Our target was a PilZ domain-containing protein from Bacillaceae. The binding site lay mostly on its beta strands, with a few loop residues, and offered a mix of charged, polar and aromatic side chains.

Target sequence: MYYKRNESYRFVFHQPVAGKLTRSETYSKVTTDVEVLDVSNQGAKLFCPNTVNLKKHTNIFLSFRLNTALFQAAGVIVWIKKYPRSCELGVHLNTDEEYKESMTRELKQIAKKATKNK

We began with an antibody Fv, numbered here sequentially along each chain: VH: QVQLQESGPGLVKPSETLSLTCTVSGGSISDGKYYYGWIRQPPGKGLEWIGSILDPDLTIYNPSLKSRVTISVDTSKNQFSLKMNSMTAADTAVYYCAREPHYSGRDLGRSPGEPEVYWGQGTLVTVSS VL: QSALTQPPSVSGAPGQRVAISCTGSSANISADNSVHWYQQLPRTAPKLLIYGNKNRPSGVPDRFSGSQSGTSASLVITGLQPEDEADYFCQSLDSSLFIDVFGTGTKVTVL

A model of the two together, with the target as the first chain:
């Protein structure tokens, strides 16, 4: 269940993309490796291989690469599905026009490669 | 113990690019475990955080400086660096590098204990023609 | 970027108590965001004095203490000594932007 129902575009990766999720703890930034399962211009679905201090409405900072381009944005966890030692997260990302333009460009390249290889 | 040392020019001309390097000794940057950052202090004024790097894929910048700042790491030399374009007189300051109280790793909802924070001695950078 | 607000200066005689406030917003000082304090002696780099609102690193005297309530934090120095004359800065993380924010700084003068 997503925080926003009407995101206009979401891209699901065949192979999850490596990412880093940062959150604020009591007195520090804490960064954990995650997998980016899908993205949109204002959101992402993540797999996190641990469940440490992850809950709805937690502020986060997400970083990942598509091709060679680096994408980084602050955001908030909007839903969590917990498993015994892992979780899936839906996040809303605060993105600007440069982020959105770069995202569109990189996703088009990824989509072309997937179509061509079929 | 971990020590940090800034190096670079003390004088920069207006509109040119500042380039500083911080050498870390007594610890390793390559483990991706700690955030390393740059902080500046204009003479007689307070501290301004410039940005921090965990690794090449995670760098966070002060939004007011982001358009002209790049922080990078060279793990083979155990160094990280600051480049700041378009310098002006307002950028005259003591520049510090630091290992910050922030970290990377798994956490079970507990504080990491006493943070191991280290600052360099600082280097004065004057912007003057 | 916003700074945390501190009084520009406080003063006290040796042996007295001084307090330094650090005021922010709910985005940078809250139950989930805590405050670090740094001491900066003249012409030196800052040194960590208090972390996580109230914890003292090894080697910091117990006359230094910290607390946090609402969107404010406080550093208290009791038994003020001449070597405590320095600038003091608070620091927190703005959790909405994930940027570090320093306080405006407070000069402590020992009379």
């Amino acid at each position: 269940m997503y925080y926003k129902r009407n995101e206009s575009y979401r891209f699901v990766f065949h192979q999850p993309v490596a990412g880093k999720l940062t959150r604020s703890e009591t007195y520090s930034k804490v960064t954990t490796d995650v997998e980016v399962l899908d993205v949109s211009n204002q959101g992402a679905k993540l797999f996190c291989p641990n469940t440490v201090n992850l809950k709805k409405h937690t502020n986060i900072f997400l970083s990942f690469r598509l091709n060679t381009a680096l994408f980084q944005a602050a955001g908030v966890i909007v839903w969590i599905k917990k498993y015994p030692r892992s979780c899936e997260l839906g996040v809303h990302l605060n993105t600007d026009e440069e982020y959105k333009e770069s995202m569109t460009r990189e996703l088009k390249q990824i989509a072309k490669k997937a179509t061509k290889n079929k | 113990q971990v020590q940090l040392q800034e190096s670079g020019p003390g004088l920069v001309k207006p509109s040119e690019t500042l380039s500083l390097t911080c050498t870390v000794s007594g610890g390793s940057i390559s483990d991706g475990k700690y955030y390393y950052g740059w902080i500046r202090q204009p003479p007689g004024k307070g501290l301004e955080w410039i940005g921090s790097i965990l690794d090449p894929d995670l760098t966070i910048y002060n939004p007011s400086l982001k358009s002209r700042v790049t922080i990078s790491v060279d793990t083979s030399k155990n160094q990280f660096s600051l480049k700041m374009n378009s310098m002006t007189a307002a950028d005259t300051a003591v520049y510090y590098c630091a290992r910050e109280p922030h970290y990377s790793g798994r956490d079970l909802g507990r504080s990491p204990g006493e943070p191991e924070v280290y600052w360099g001695q600082g280097t004065l950078v004057t912007v003057s023609s | 970027q916003s700074a945390l607000t501190q009084p520009p200066s406080v003063s006290g005689a040796p042996g007295q108590r001084v307090a330094i406030s650090c005021t922010g917003s709910s985005a940078n000082i809250s139950a989930d965001n805590s405050v670090h304090w740094y001491q900066q002696l003249p012409r030196t780099a800052p040194k960590l004095l208090i972390y996580g609102n109230k914890n003292r690193p090894s080697g910091v005297p117990d006359r230094f203490s910290g607390s946090q309530s609402g969107t404010s934090a406080s550093l208290v120095i009791t038994g003020l000594q001449p070597e405590d004359e320095a600038d003091y800065f608070c620091q927190s993380l703005d959790s909405s932007l994930f940027i570090d924010v320093f306080g405006t700084g407070t000069k402590v003068t020992v009379l």

All the structures and outcomes that follow were computed, and none was verified by experiment.

## Step 1: The CDR3 loops

We changed heavy leucine 108 and glycine 109 to alanine, heavy proline 112 to arginine, and light aspartate 94 to glutamate. This variant was predicted to outperform the starting design, and we kept it. Only position 112 had steady target contact, and arginine loosened its hold on target Tyr27. Some backbone hydrogen bonds also disappeared, so the contacts did not explain the gain.

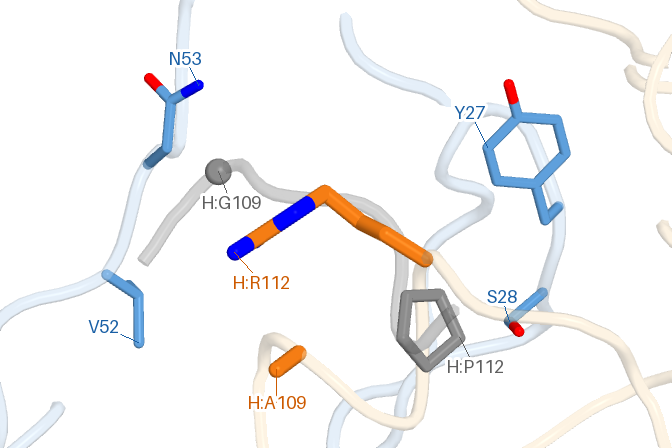
Heavy proline 112 to arginine and glycine 109 to alanine with target Tyr27, Ser28, Val52 and Asn53; old side chains are gray, new ones orange and the target blue. Dashes in these pictures mark polar contacts in a single prediction; the text follows the consensus of the predictions, so the two can differ.

## Step 2: Heavy 59, 102 and 106

Next came heavy threonine 59 to serine, histidine 102 to phenylalanine and arginine 106 to serine. Set against the best design so far, this was a weaker predicted binder. Heavy Ser59 added a hydrogen bond to target Gln72, and position 106 stayed clear. But the phenylalanine gave up histidine's fit against target Ser28 and Lys29, a plausible cost.

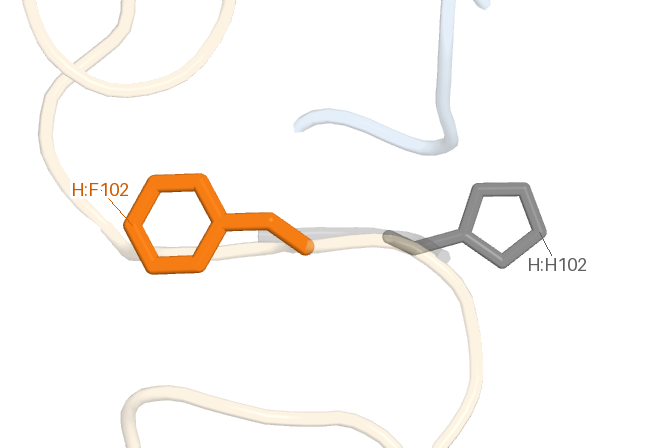
Heavy histidine 102 to phenylalanine, with the old binder overlaid on the new pose and no target residue near enough to draw.

## Step 3: Heavy 111 and 112, light 34

We tried heavy serine 111 to alanine, heavy arginine 112 to glycine and light serine 34 to threonine. Predicted engagement waned. Position 111 lost its backbone hydrogen bond to target Ser28, and light 34 eased away from target Tyr27. New bonds, including one from heavy Gly112 to Tyr27, apparently failed to compensate.

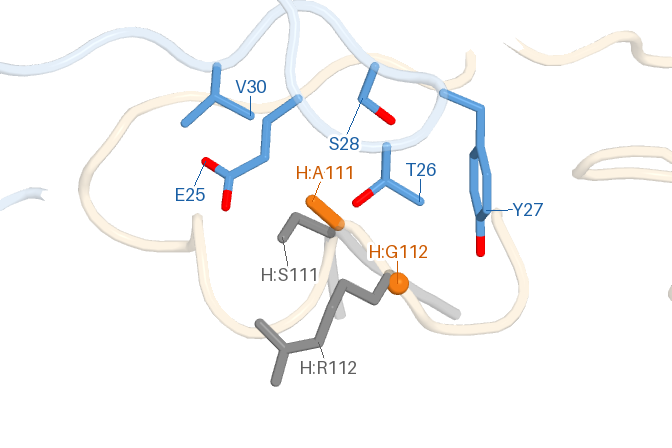
Heavy serine 111 to alanine and arginine 112 to glycine, with target Glu25 through Ser28 and Val30.

## Step 4: Heavy 102, light CDR1

Swapping heavy histidine 102 to phenylalanine, light alanine 31 to aspartate and light serine 34 to asparagine gave a much weaker predicted binder. Heavy 102 still rested on target Ser28 and Lys29, light 34 still met Tyr27, and light 31 stayed clear. The contacts left this drop unexplained.

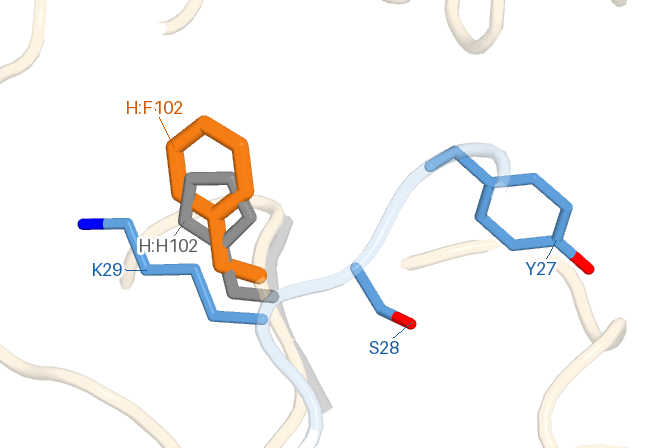
Heavy histidine 102 to phenylalanine beside target Tyr27, Ser28 and Lys29.

## Step 5: Heavy 57, light CDR3

We combined heavy aspartate 57 to serine with light serine 95 to valine, leucine 97 to isoleucine and phenylalanine 98 to tryptophan. In the model, this performed worse. Light Val95 settled against target Asn59, Ile97 only grazed Ala74, and Trp98 covered the same patch as before. The likeliest cost was at heavy 57, which lost its salt bridge to target Arg65 and its backbone bond to Ser63.

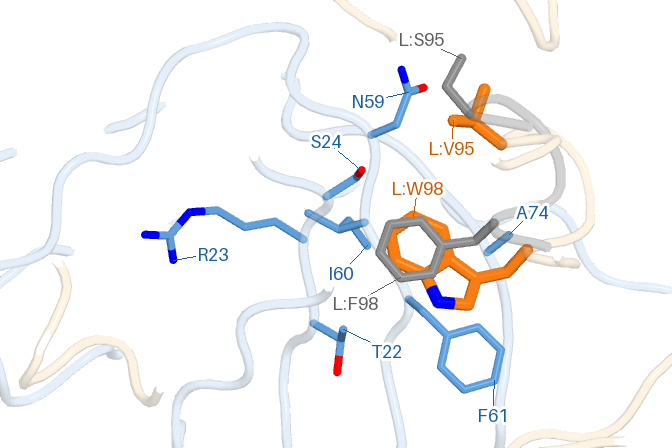
Light phenylalanine 98 to tryptophan and serine 95 to valine, with target residues including Asn59, Ile60 and Phe61.

## Step 6: Across the heavy loops

We changed heavy glycine 32 to serine, leucine 58 to isoleucine and proline 101 to asparagine. This was a stronger predicted binder and became the best design so far. The pose shifted. Heavy Ile58 traded target Thr31 for Lys20 while keeping Phe61, and Ser32 stayed clear.

Heavy Asn101 formed a backbone-to-backbone hydrogen bond with target Lys29. Proline has no amide hydrogen and restricts the backbone, so removing it may have allowed this pairing, though no swap was tested alone.

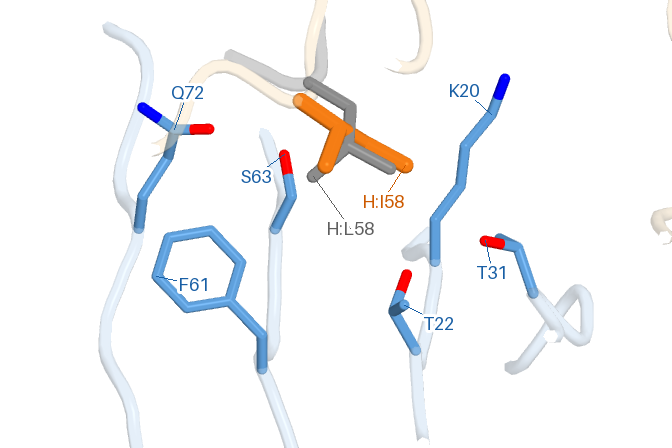
Heavy leucine 58 to isoleucine among target residues including Lys20, Thr31 and Phe61.

## Step 7: Heavy 59 and 103, light 100

With heavy threonine 59 to isoleucine, heavy tyrosine 103 to phenylalanine and light aspartate 100 to threonine, computed engagement fell. Heavy Phe103 preserved the backbone pairing with target Lys29 and Thr31. However, heavy 59 lost its hydrogen bonds to target Gln72, and light 100 its salt bridge to Lys29. Either polar loss could have mattered.

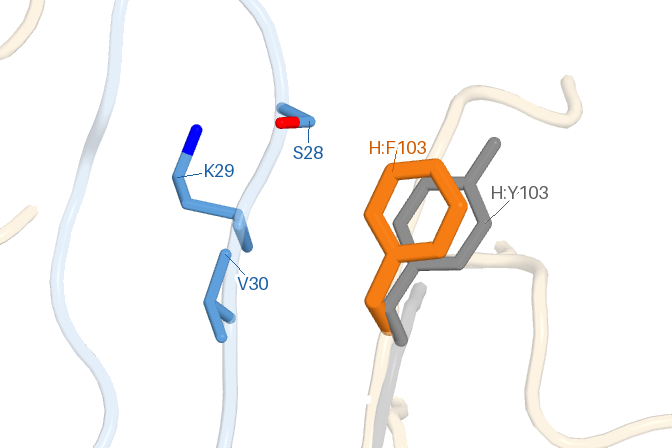
Heavy tyrosine 103 to phenylalanine with target Ser28, Lys29 and Val30.

## Step 8: Heavy 58 and 103, light 96

Swapping heavy isoleucine 58 to leucine, heavy tyrosine 103 to isoleucine and light serine 96 to threonine left a far weaker predicted binder. Heavy 58 and light 96 kept their partners. Heavy Ile103 lost the backbone bond to target Thr31, which tyrosine and phenylalanine had both made, so an aromatic side chain may help position this loop.

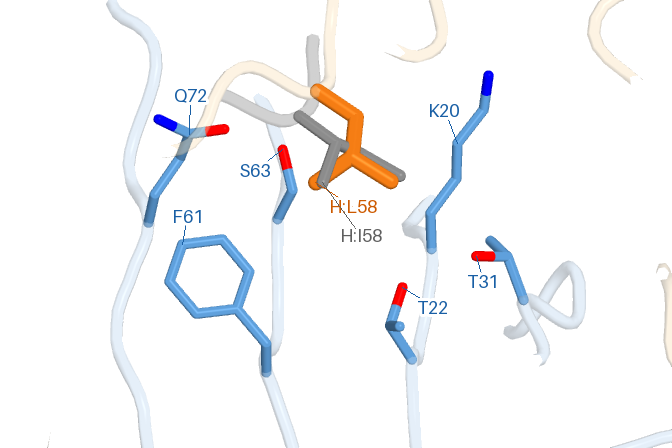
Heavy isoleucine 58 to leucine near target Lys20, Thr31 and Phe61.

## Step 9: Heavy 35 and 60, light 93

Then came heavy tyrosine 35 to tryptophan, heavy isoleucine 60 to leucine and light leucine 93 to arginine. The variant was predicted to perform worse. Heavy Leu60 kept target Phe61, but Trp35 lost tyrosine's hydrogen bond to target Lys29. Light Arg93 bonded to target Ser24 while bringing positive charge close to that same lysine, probably an unfavorable exchange.

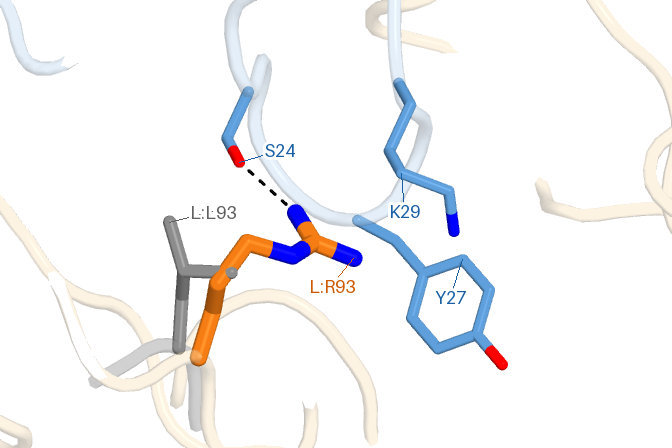
Light leucine 93 to arginine with target Ser24, Tyr27 and Lys29.

## Step 10: Heavy 35 and 57, light 98

We tried heavy tyrosine 35 to glutamine, heavy aspartate 57 to tyrosine and light phenylalanine 98 to tryptophan. This was a weaker binder in the model. Light Trp98 added target Ser24 to its patch, but heavy Gln35 hardly reached Lys29. Heavy 57 let go of target Ser63, Arg65 and Leu70, again suggesting that the small acid suited this spot.

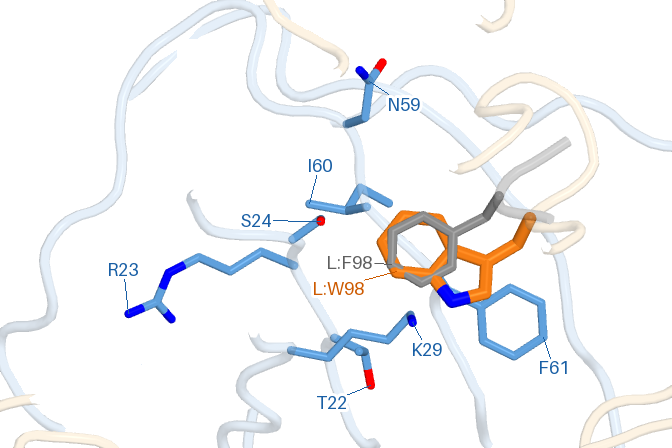
Light phenylalanine 98 to tryptophan with target residues including Ser24, Lys29 and Phe61.

## Step 11: Heavy 58, 101 and 112

We changed heavy isoleucine 58 to leucine, and both heavy asparagine 101 and arginine 112 to proline. Predicted engagement waned. The pose shifted, and heavy 58 moved from target Lys20 back to Thr31. Position 101 lost its backbone bond to target Lys29. Pro112 lay against target Tyr27, but gave up the salt bridge that arginine had by then formed with Glu25.

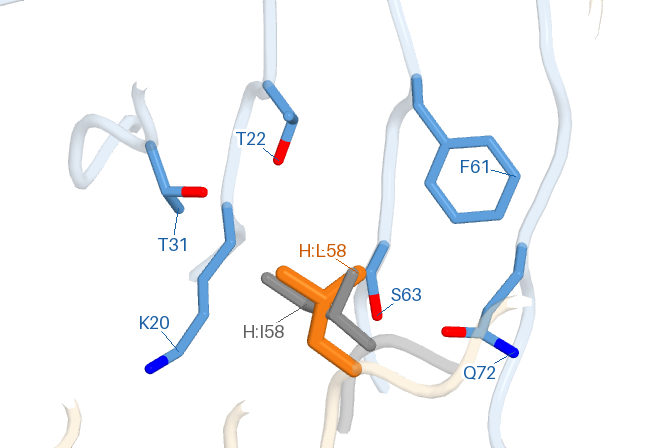
Heavy isoleucine 58 to leucine with target residues including Lys20, Thr31 and Phe61.

## Step 12: The CDR2 loops

Swapping heavy leucine 54 to isoleucine, heavy aspartate 57 to tyrosine and light glycine 52 to tyrosine produced a much weaker predicted binder. Light Tyr52 gained contact with target Thr26 and Tyr27, and heavy 54 moved from target Lys29 to Phe61. Heavy Tyr57 again found no steady partner, and losing the Arg65 salt bridge probably contributed.

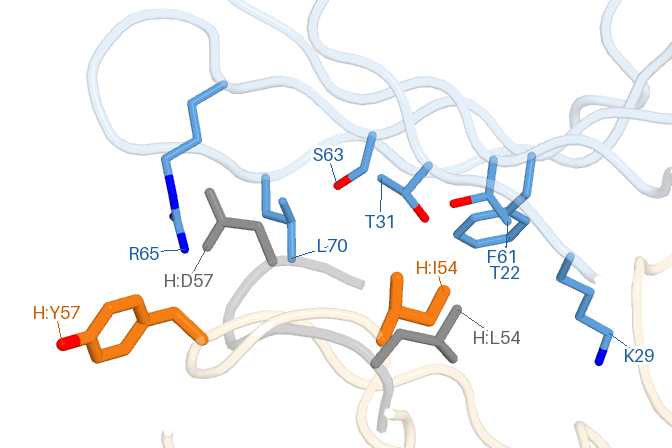
Heavy leucine 54 to isoleucine and aspartate 57 to tyrosine, with target residues including Lys29, Phe61 and Arg65.

## Step 13: Heavy CDR2 and CDR3

We combined heavy isoleucine 58 to phenylalanine, asparagine 101 to proline and arginine 112 to leucine. The variant was predicted to perform far worse. In a shifted pose, the bulkier heavy Phe58 reached target Thr31 and Ser63 but left Phe61. Pro101 again lacked the bond to target Lys29, and the uncharged Leu112 could not pair with Glu25.

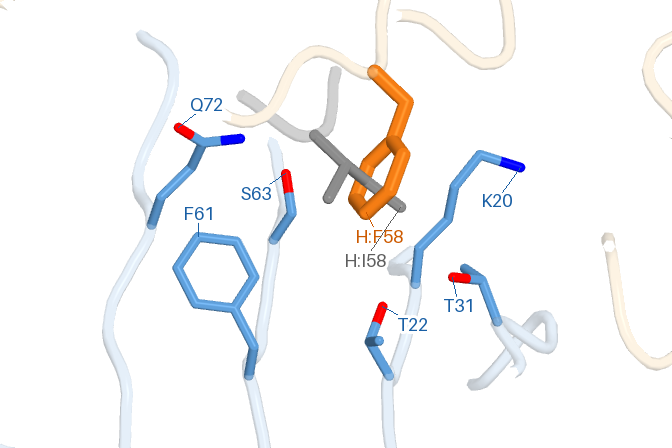
Heavy isoleucine 58 to phenylalanine with target residues including Lys20, Thr31, Phe61 and Ser63.

## Step 14: Heavy 31 and 100, light 97

We changed heavy aspartate 31 to leucine, heavy glutamate 100 to glycine and light leucine 97 to lysine. This was a stronger predicted binder, and we carried it forward. Heavy 31 stayed clear, light 97 still only brushed target Ala74, and heavy 100 lost its contact with target Tyr27. Glycine may have made room for that ring, but the contacts did not establish a cause.

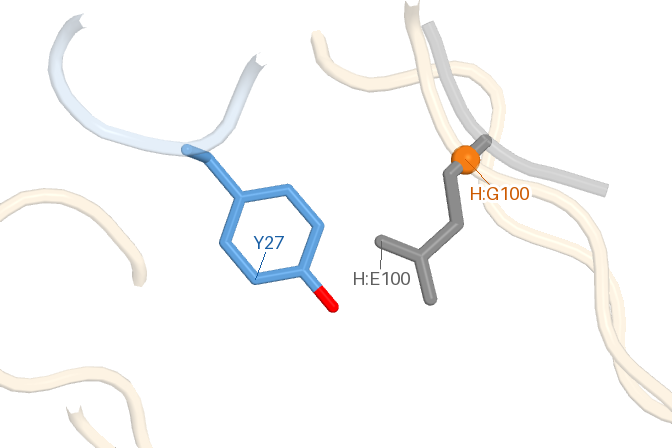
Heavy glutamate 100 to glycine beside target Tyr27.

## Step 15: Heavy CDR2, light 93

We tried heavy leucine 54 to tyrosine, aspartate 55 to phenylalanine and isoleucine 60 to glutamine, with light leucine 93 to phenylalanine. Predicted engagement fell sharply. Heavy 54 and 60 kept their partners, and light Phe93 leaned on target Ser24. Heavy Phe55 touched target Lys20 and Thr31 but forfeited the salt bridge to that lysine, the clearest suspect.

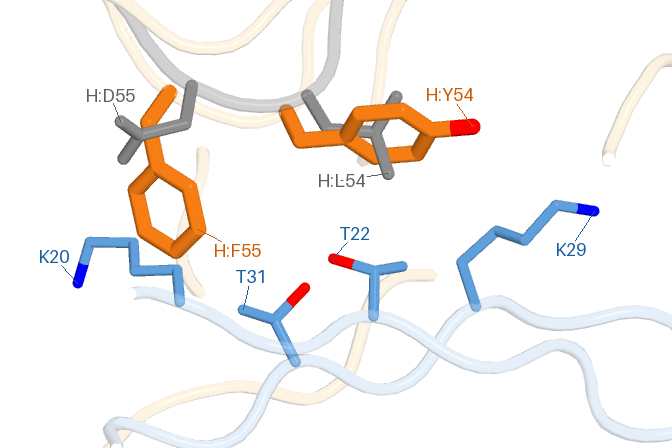
Heavy aspartate 55 to phenylalanine and leucine 54 to tyrosine, with target Lys20, Thr22, Lys29 and Thr31.

## What the predictions favored

The best design overall carried the swaps from steps 1, 6 and 14. It was predicted to bind far better than the start, with a confidently modelled interface.

Final sequence: VH: QVQLQESGPGLVKPSETLSLTCTVSGGSISLSKYYYGWIRQPPGKGLEWIGSILDPDITIYNPSLKSRVTISVDTSKNQFSLKMNSMTAADTAVYYCARGNHYSGRDAARSRGEPEVYWGQGTLVTVSS VL: QSALTQPPSVSGAPGQRVAISCTGSSANISADNSVHWYQQLPRTAPKLLIYGNKNRPSGVPDRFSGSQSGTSASLVITGLQPEDEADYFCQSLESSKFIDVFGTGTKVTVL

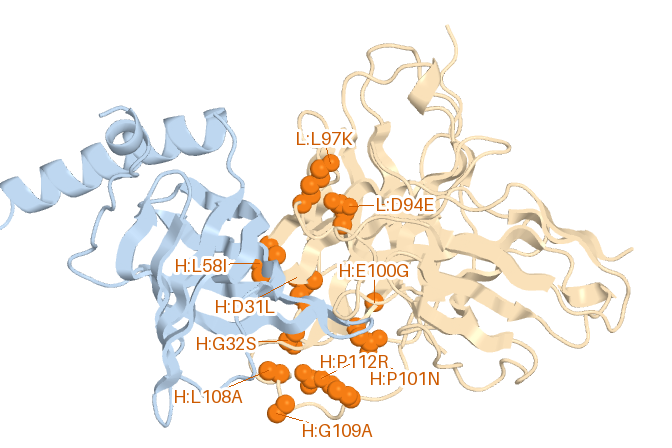
The final complex, with the target pale blue, the binder pale orange and side chains that differ from the start as orange spheres.

Because swaps always came in groups, these lessons were inferences. The predictions favored complementary charge: aspartates at heavy 55, heavy 57 and light 100 facing target Lys20, Arg65 and Lys29, and heavy Arg112 facing Glu25. They favored backbone pairing with target Lys29 and Thr31, supported by asparagine at heavy 101 and an aromatic residue at heavy 103, with histidine between them.

Around target Phe61, they favored heavy Ile58, heavy Ile60 and light Phe98. Heavy Thr59 supplied hydrogen bonds to target Gln72, heavy Tyr35 lay against Lys29, and light His36, Tyr38, Leu48 and Tyr51 surrounded Tyr27.

The changes to avoid, by these predictions, were proline at heavy 101, phenylalanine at heavy 102, positive charge beside target Lys29, and above all trading a salt bridge for extra bulk.